How can a small protein grip a mostly helical surface rich in aromatic and aliphatic side chains? Such groups offer few hydrogen bonds, so a partner must largely match their shape and shield them from water. Here that surface belongs to a bacterial protein containing the N-terminal domain of the transcription regulator PadR.

Target sequence: MKPFNIEISNLSKNCNEALILAILSEEKKHGYQIALEVEERSGGMFKFNHGTLYPILHKLEKDGLVTGTWEEESIKRKRKYYSLSNKGKEYLAGQQAGWQNFFRAFFEIMGKGIR

Starting minibinder, 94 residues: MREFHNWIKEQIDRVIEVIRKLMKLARKVGNKKGYGQLERQLEEAQDLDRRLDAVRDNPTLVDLVIIVPALQKLALRVLAVAKILIAEEKPMNQ

This is the structural model for those sequences.
Amino acid sequence: MKPFNIEISNLSKNCNEALILAILSEEKKHGYQIALEVEERSGGMFKFNHGTLYPILHKLEKDGLVTGTWEEESIKRKRKYYSLSNKGKEYLAGQQAGWQNFFRAFFEIMGKGIR
Amino acid sequence: MREFHNWIKEQIDRVIEVIRKLMKLARKVGNKKGYGQLERQLEEAQDLDRRLDAVRDNPTLVDLVIIVPALQKLALRVLAVAKILIAEEKPMNQ
């Protein structure tokens, strides 16, 4: 279970998930669009290649944070789109609260120790 | 998004303030290794501050999600040094 904000090993993992969820909060996108937008909006600092992005999307879908739907682009062509679920919206909002709680606790500890 | 950017700026400024106070403590107790670690940590915090400033006019959630975990990791390393320095200043536990 559970507290994403406490375990150090989960920090970079939570960053990737929050990034994808944030992009999907604006509108549904297929995987290629997500990868392109991440690269463009980060100025190239983040790149999700095929081997990195799709395992994350699979986990997010399995956890119920995104929903995948198949849509026809033409008669014989389907493309899978991902959209942010209600659970995903709650998860993304919880990330901000976790960050706030972390720094509140950090500064409380520092204030007691170095006056 | 403006609020989130401003909140992150506040956290970075406060972390920098903490690091500078710890550097004074490191000098007081004569811990040269701790002082060197804090100098590098100050440089890291200032790099994050510059990255945040670079997106000040139109920050995106992506921009900000990159910076916050990096600041968290830095804060934990600052805390580790702080524990050592505080113990050296006041050996009697509180």
């Amino acid at each position: 279970m559970k507290p994403f904000n406490i375990e150090i090993s989960n920090l970079s993992k939570n960053c990737n998930e929050a990034l994808i969820l944030a992009i999907l909060s604006e509108e549904k996108k297929h995987g290629y669009q997500i990868a392109l937008e991440v690269e463009e909006r980060s100025g190239g600092m983040f790149k999700f290649n095929h081997g990195t992005l799709y395992p994350i999307l699979h986990k997010l879908e399995k956890d119920g944070l995104v929903t995948g739907t198949w849509e026809e682009e033409s008669i014989k062509r389907k493309r899978k789109y991902y959209s942010l679920s209600n659970k995903g919206k709650e998860y993304l909002a919880g990330q901000q609260a976790g960050w706030q709680n972390f720094f509140r606790a950090f500064f409380e500890i520092m204030g007691k120790g170095i006056r | 998004m403006r609020e989130f950017h401003n909140w992150i700026k506040e956290q970075i400024d406060r972390v920098i303030e903490v690091i500078r106070k710890l550097m004074k403590l490191a000098r007081k107790v004569g811990n040269k290794k701790g002082y060197g670690q804090l100098e590098r940590q100050l440089e890291e915090a200032q790099d994050l501050d510059r990255r945040l400033d670079a997106v000040r006019d139109n920050p995106t959630l992506v921009d900000l999600v990159i910076i916050v975990p990096a600041l968290q990791k830095l804060a934990l390393r600052v805390l580790a040094v702080a524990k050592i320095l505080i113990a050296e200043e006041k050996p009697m536990n509180q």

All structures and binding effects here are computed, and none is measured in the laboratory. Each mutant is built on and compared with the working design, the best so far, and its mutations are discarded unless stated otherwise.

## Ala80

Binder Ala80, in helix 3, has no lasting contact with the target. What follows from changing Ala80 to Glu?

Prediction: The mutant scores above the start and becomes the working design. Glu80 also stays clear of the target, while binder Ile66 gains contact with target Leu19. The contacts offer no clear explanation for the gain.

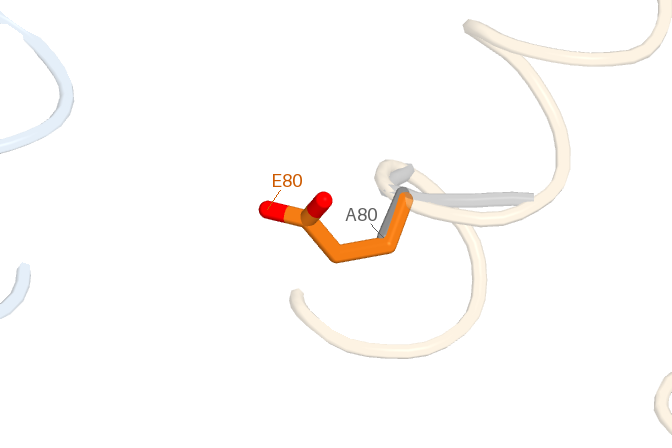
Ala80 to Glu, with the old side chain gray and the new one orange; target residues, blue in close-ups, are too distant to appear here. Here and below, any dashes link polar atoms that lie close in one sampled model; the text goes by what most predictions agree on, which may be fewer bonds.

## Arg51 and Ala75

Binder Arg51, in helix 2, lies against target Met45, and binder Ala75, in helix 3, meets target Phe102 and Phe106. How do Arg51 to Asn and Ala75 to Leu fare?

Prediction: The modelled interface deteriorates. Asn51 loses touch with the target. Leu75 adds target Phe103, but other contacts disappear, including the hydrogen bond from binder Thr60 to target Arg41. Lost reach at 51 or crowding at 75 may be responsible.

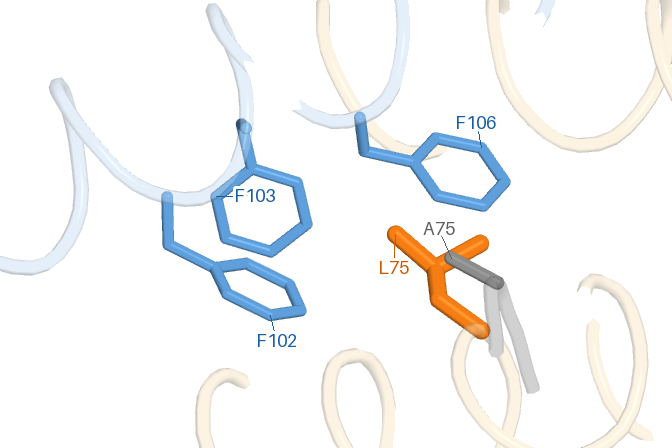
Ala75 to Leu beside target Phe102, Phe103 and Phe106.

## Trp7, Leu48, Ile66 and Gln72

On the target, Trp99, Gln100 and Phe103 meet binder Trp7; Met45 grazes binder Leu48; Leu19, Arg41, Ser42 and Phe46 surround binder Ile66; and Phe102 and Phe103 touch binder Gln72. What about Trp7 to Phe, Leu48 to Ile, Ile66 to Leu and Gln72 to Pro?

Prediction: This is a large predicted loss. Most contacts persist, although Leu66 lacks target Arg41 and Ile48 sits clear of the target. Pro72 is a plausible cause, since proline lacks the backbone hydrogen needed within helix 3, but it is never tested alone.

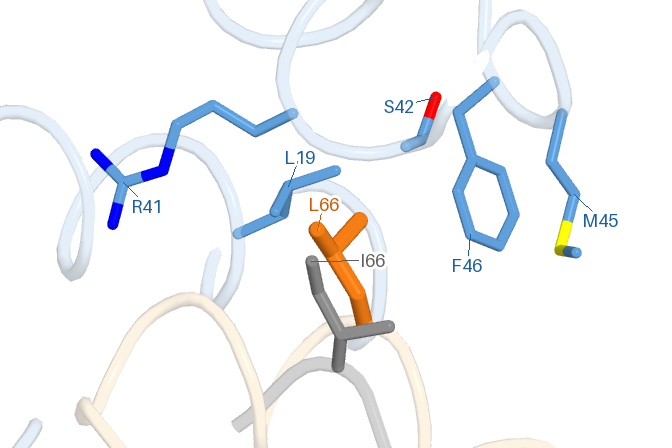
Ile66 to Leu among target Leu19, Arg41, Ser42, Met45 and Phe46.

## Gln11 and Arg14

In binder helix 1, Gln11 touches target Phe103 and Arg14 touches target Phe107. Do Gln11 to Met and Arg14 to Glu matter?

Prediction: The mutant scores about level with the working design. Met11 also reaches target Phe107, and Glu14 stays against that ring despite the reversed charge, suggesting that position 14 uses mainly its carbon chain.

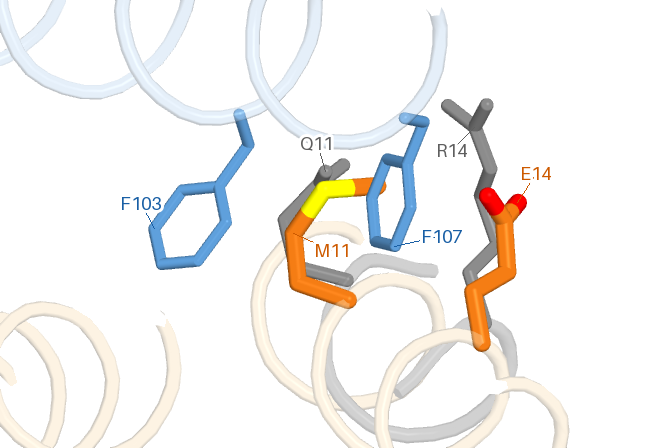
Gln11 to Met and Arg14 to Glu near target Phe103 and Phe107.

## Ile66 and Leu79

Binder Ile66 sits among target Leu19, Arg41, Ser42 and Phe46, while binder Leu79 rests on target Met110. What comes of Ile66 to Gln with Leu79 to Tyr?

Prediction: The pair is expected to reduce affinity. Gln66 forms hydrogen bonds to the target backbone at Arg41 and Ser42, as Tyr79 does at target Lys2 and Phe4. Yet Gln66 gives up target Leu19 and Phe46. Polar groups must shed water to bond, so the new bonds may not repay the lost hydrophobic packing.

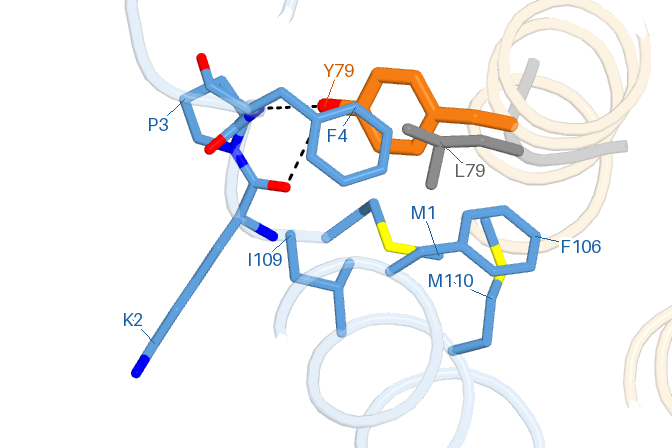
Leu79 to Tyr with target Met1 through Phe4, Ile109 and Met110.

## Phe4, Arg14, Lys21 and Leu76

Binder Phe4, Arg14 and Lys21 touch target Trp99, Phe107 and Ile114 respectively, and binder Leu76 meets target Ile8 and Phe102. How does a mutant with Phe4 to Tyr, Arg14 to Ile, Lys21 to Met and Leu76 to Tyr compare?

Prediction: It comes out far behind in the prediction. The mutated helix 1 residues keep their partners, but Tyr76 loses target Phe102, and binder Val18 loses target Phe107. A ring at 76 may be too bulky, though the other mutations could contribute.

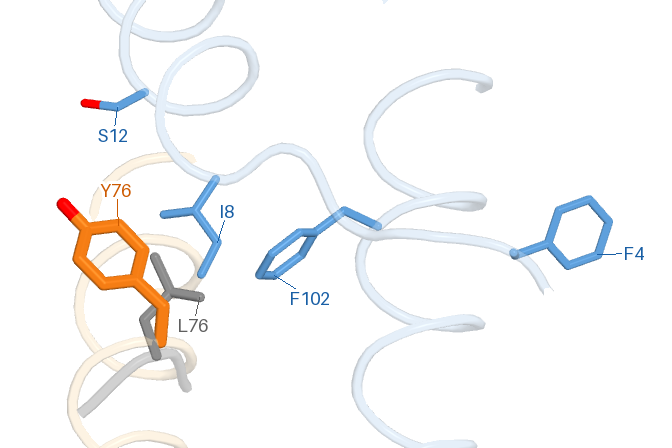
Leu76 to Tyr beside target Phe4, Ile8, Ser12 and Phe102.

## Gln11 and Val18

Binder Gln11 contacts target Phe103, and binder Val18 leans on target Phe107 and Met110. What do Gln11 to Glu and Val18 to Ser do?

Prediction: Expected affinity hardly moves. Glu11 retains its partner, while Ser18 only brushes the target. This stretch of helix 1 appears to tolerate polar side chains.

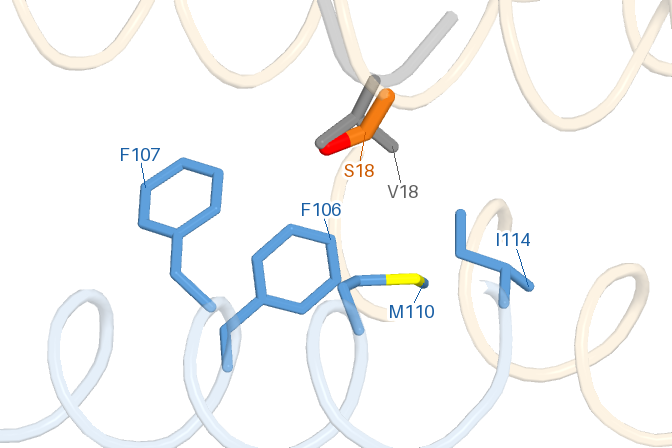
Val18 to Ser facing target Phe106, Phe107, Met110 and Ile114.

## Trp7

Binder Trp7 covers target Trp99, Gln100 and Phe103. What does Trp7 to Phe do alone?

Prediction: The modelled interface holds steady. Phe7 reaches the same residues, so the smaller ring seems sufficient. The earlier large loss involving this mutation probably stems from its companions.

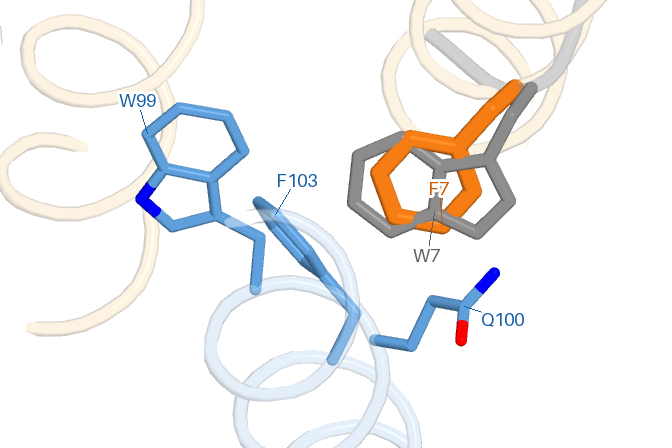
Trp7 to Phe against target Trp99, Gln100 and Phe103.

## Val62, Ala75, Leu76 and Ile86

Along binder helix 3, Val62 meets target Ala22, Ile23, Glu26 and Arg41; Ala75 meets target Phe102 and Phe106; Leu76 meets target Ile8 and Phe102; and Ile86 meets target Gly113 and Ile114. What results from Val62 to Ala, Ala75 to His, Leu76 to Met and Ile86 to Leu?

Prediction: The mutant scores below the working design. His75 adds target Phe103 and Phe107, but binder positions 62, 76 and 86 lose target Arg41, Ile8 and Ile114 respectively. Thinner packing, or added bulk at 75, may unsettle the helix.

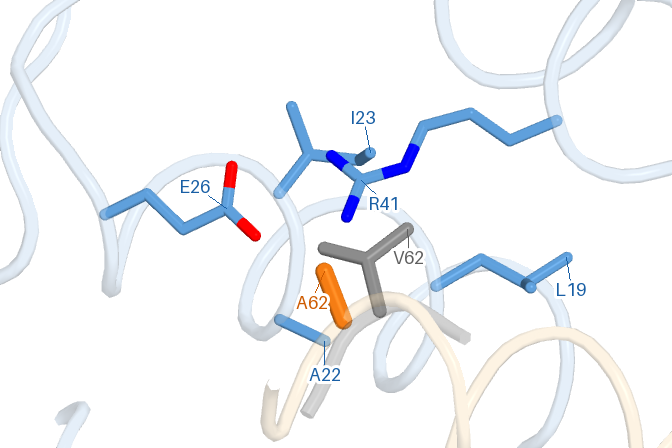
Val62 to Ala among target Leu19, Ala22, Ile23, Glu26 and Arg41.

## Arg14 and Lys73

Binder Arg14 lies on target Phe107, while binder Lys73 just grazes target Phe46. Where do Arg14 to Tyr and Lys73 to Leu lead?

Prediction: There is no clear predicted gain or loss. Tyr14 keeps the same partner and Leu73 finds target Leu11, apparently too little extra burial to matter in this combination.

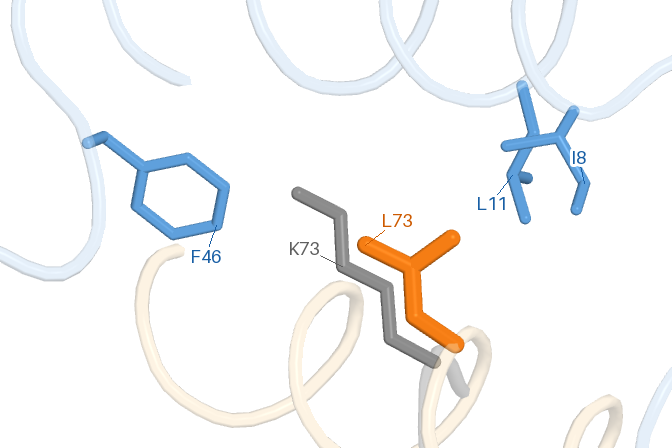
Lys73 to Leu near target Ile8, Leu11 and Phe46.

## Leu79

Binder Leu79 touches target Met110. How does Leu79 to Phe compare?

Prediction: The two designs score about the same. The ring adds target Phe4, while binder Val78 parts from target Phe106, so the changes may cancel.

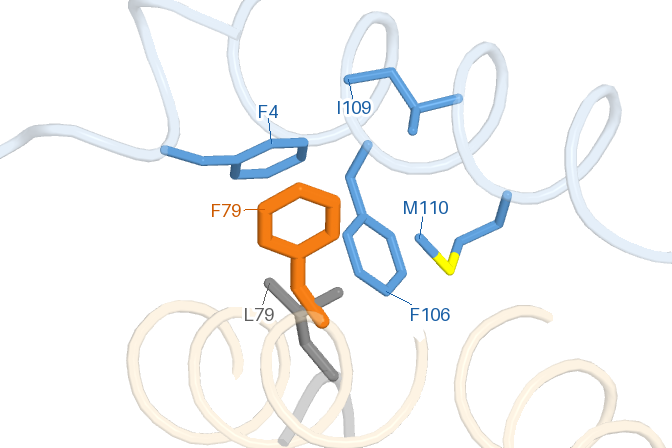
Leu79 to Phe with target Phe4, Phe106, Ile109 and Met110.

## Val78

Binder Val78 rests against target Phe106. What is the effect of Val78 to Ile?

Prediction: Modelled affinity is essentially unchanged. Ile78 touches the same ring, and its extra carbon finds no new partner.

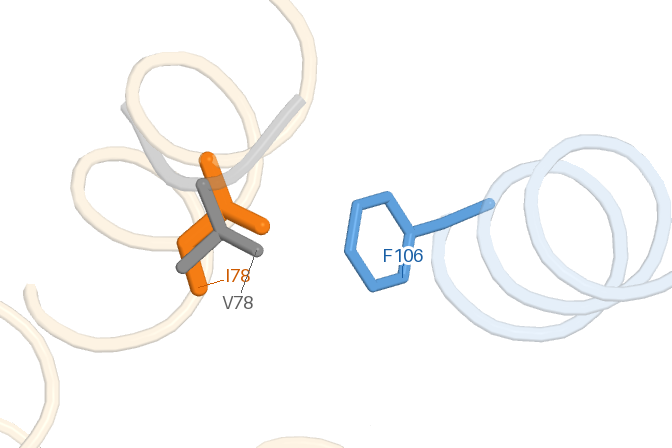
Val78 to Ile beside target Phe106.

## Val68

Binder Val68, in helix 3, sits against target Trp99. What happens with Val68 to Arg?

Prediction: The result is a predicted loss. Arg68 keeps that contact and forms a hydrogen bond to target Gln96, but binder Phe4 loses target Trp99. The long, charged side chain probably disturbs packing around the tryptophan.

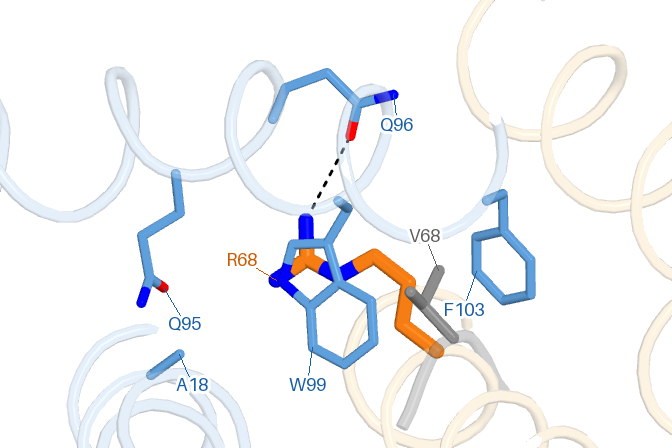
Val68 to Arg near target Ala18, Gln95, Gln96, Trp99 and Phe103.

## Pro69 and Lys73

Binder Pro69 contacts target Cys15 and Phe46, and binder Lys73 skims the latter. How do Pro69 to Ser and Lys73 to Leu fare together?

Prediction: The modelled interface improves greatly, and both mutations enter the working design. Ser69 keeps the proline's partners, Leu73 nestles among target Leu11, Ser12, Cys15 and Phe46, and binder Gln72 gains a hydrogen bond to target Trp99. Leu73 brings no gain in the earlier mutant with Pro69 and Tyr14, so removing the proline may let helix 3 seat the leucine more fully. Ser69 is not tested alone.

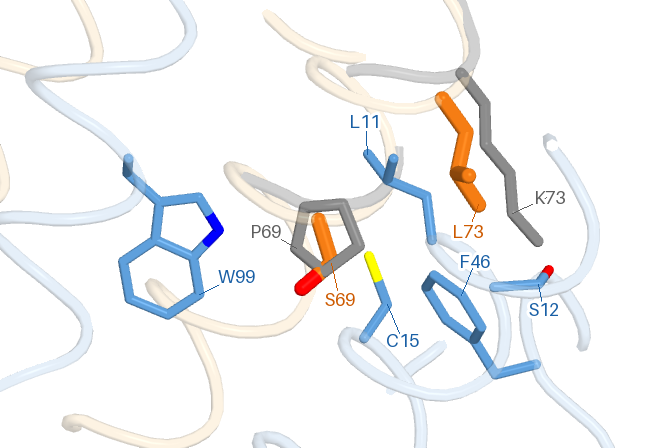
Pro69 to Ser and Lys73 to Leu with target Leu11, Ser12, Cys15, Phe46 and Trp99.

## Lys83

Binder Lys83 now lies against target Phe4. Does Lys83 to Met change anything?

Prediction: The mutant comes out about even. Met83 has no persistent target partner, suggesting that the lysine's contact contributes little.

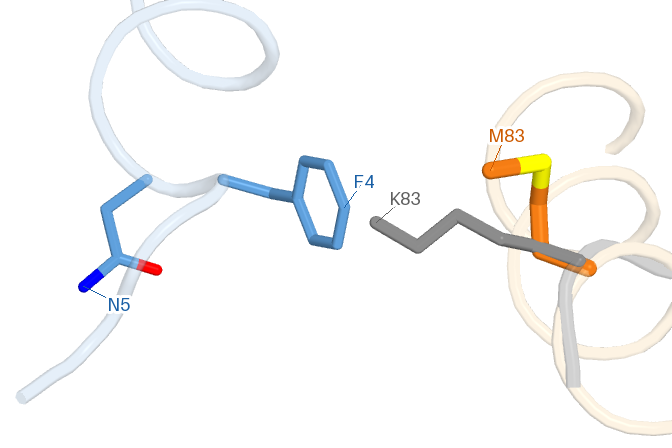
Lys83 to Met near target Phe4 and Asn5.

## Val62 and Lys83

Binder Val62 fits among target Ala22, Ile23, Glu26 and Arg41, and binder Lys83 meets target Phe4. What about Val62 to Gln with Lys83 to Pro?

Prediction: This mutant comes out behind in the prediction. Gln62 forms a hydrogen bond to target Glu26, and binder Asp63 a salt bridge with target Arg41, but binder Arg51 and Thr60 lose their hydrogen bonds to the target. Pro83 makes no lasting contact. Rearrangement around 62 or helix strain from proline could explain the loss.

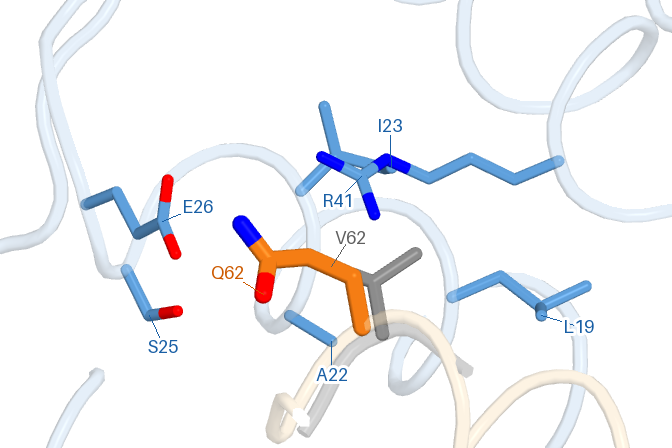
Val62 to Gln among target Ala22, Ile23, Glu26 and Arg41.

## Trp7, Asp53, Leu76 and Leu79

Binder Trp7 covers target Trp99, Gln100 and Phe103, whereas binder Asp53, in helix 2, has no regular target partner. Binder Leu76 now touches target Ile6, Ile8, Leu11 and Phe102, and binder Leu79 touches target Phe4 and Met110. What follows from Trp7 to Phe, Asp53 to Thr, Leu76 to Ala and Leu79 to Phe?

Prediction: The combination is expected to enhance affinity and is kept. Phe7 retains its partners, Thr53 stays off the target, Ala76 touches only target Ile8, and Phe79 adds target Ile109. Each phenylalanine is neutral alone in an earlier working design. Shrinking 76 may help the ring at 79 settle, but no single mutation can be credited.

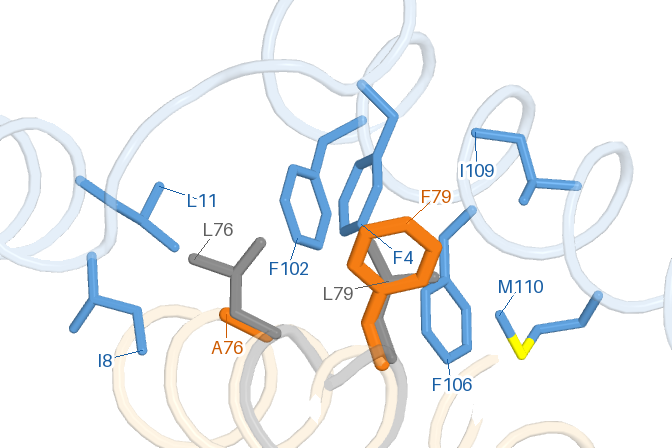
Leu79 to Phe and Leu76 to Ala with target Phe4, Ile8, Leu11, Phe102, Ile109 and Met110.

## What does this target want?

The last mutant is the best overall and scores far above the start. It carries Trp7 to Phe, Asp53 to Thr, Pro69 to Ser, Lys73 to Leu, Leu76 to Ala, Leu79 to Phe and Ala80 to Glu.

Final sequence: MREFHNFIKEQIDRVIEVIRKLMKLARKVGNKKGYGQLERQLEEAQDLDRRLTAVRDNPTLVDLVIIVSALQLLAARVFEVAKILIAEEKPMNQ

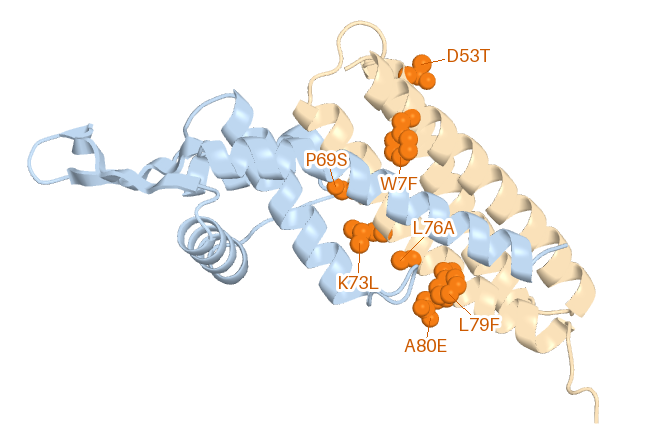
The final complex, with the target pale blue, the binder pale orange and side chains that differ from the start as orange spheres.

Binder helix 3 carries most of the confidently modelled interface. The predictions most strongly favor binder Ser69 together with Leu73, facing target Cys15 and Phe46. They also favor keeping branched, nonpolar side chains at binder 62, 66 and 68, and, on evidence from combined mutations, alanines at 75 and 76 alongside Phe79. In helix 1, either Trp or Phe at 7 covers target Trp99 and Phe103, while binder positions 11, 14 and 18 accept some variety.

The predictions argue against arginine at binder 68 and, less certainly, against proline within helix 3 and bulky residues at 75 or 76. They favor preserving close hydrophobic packing over trading it for new hydrogen bonds.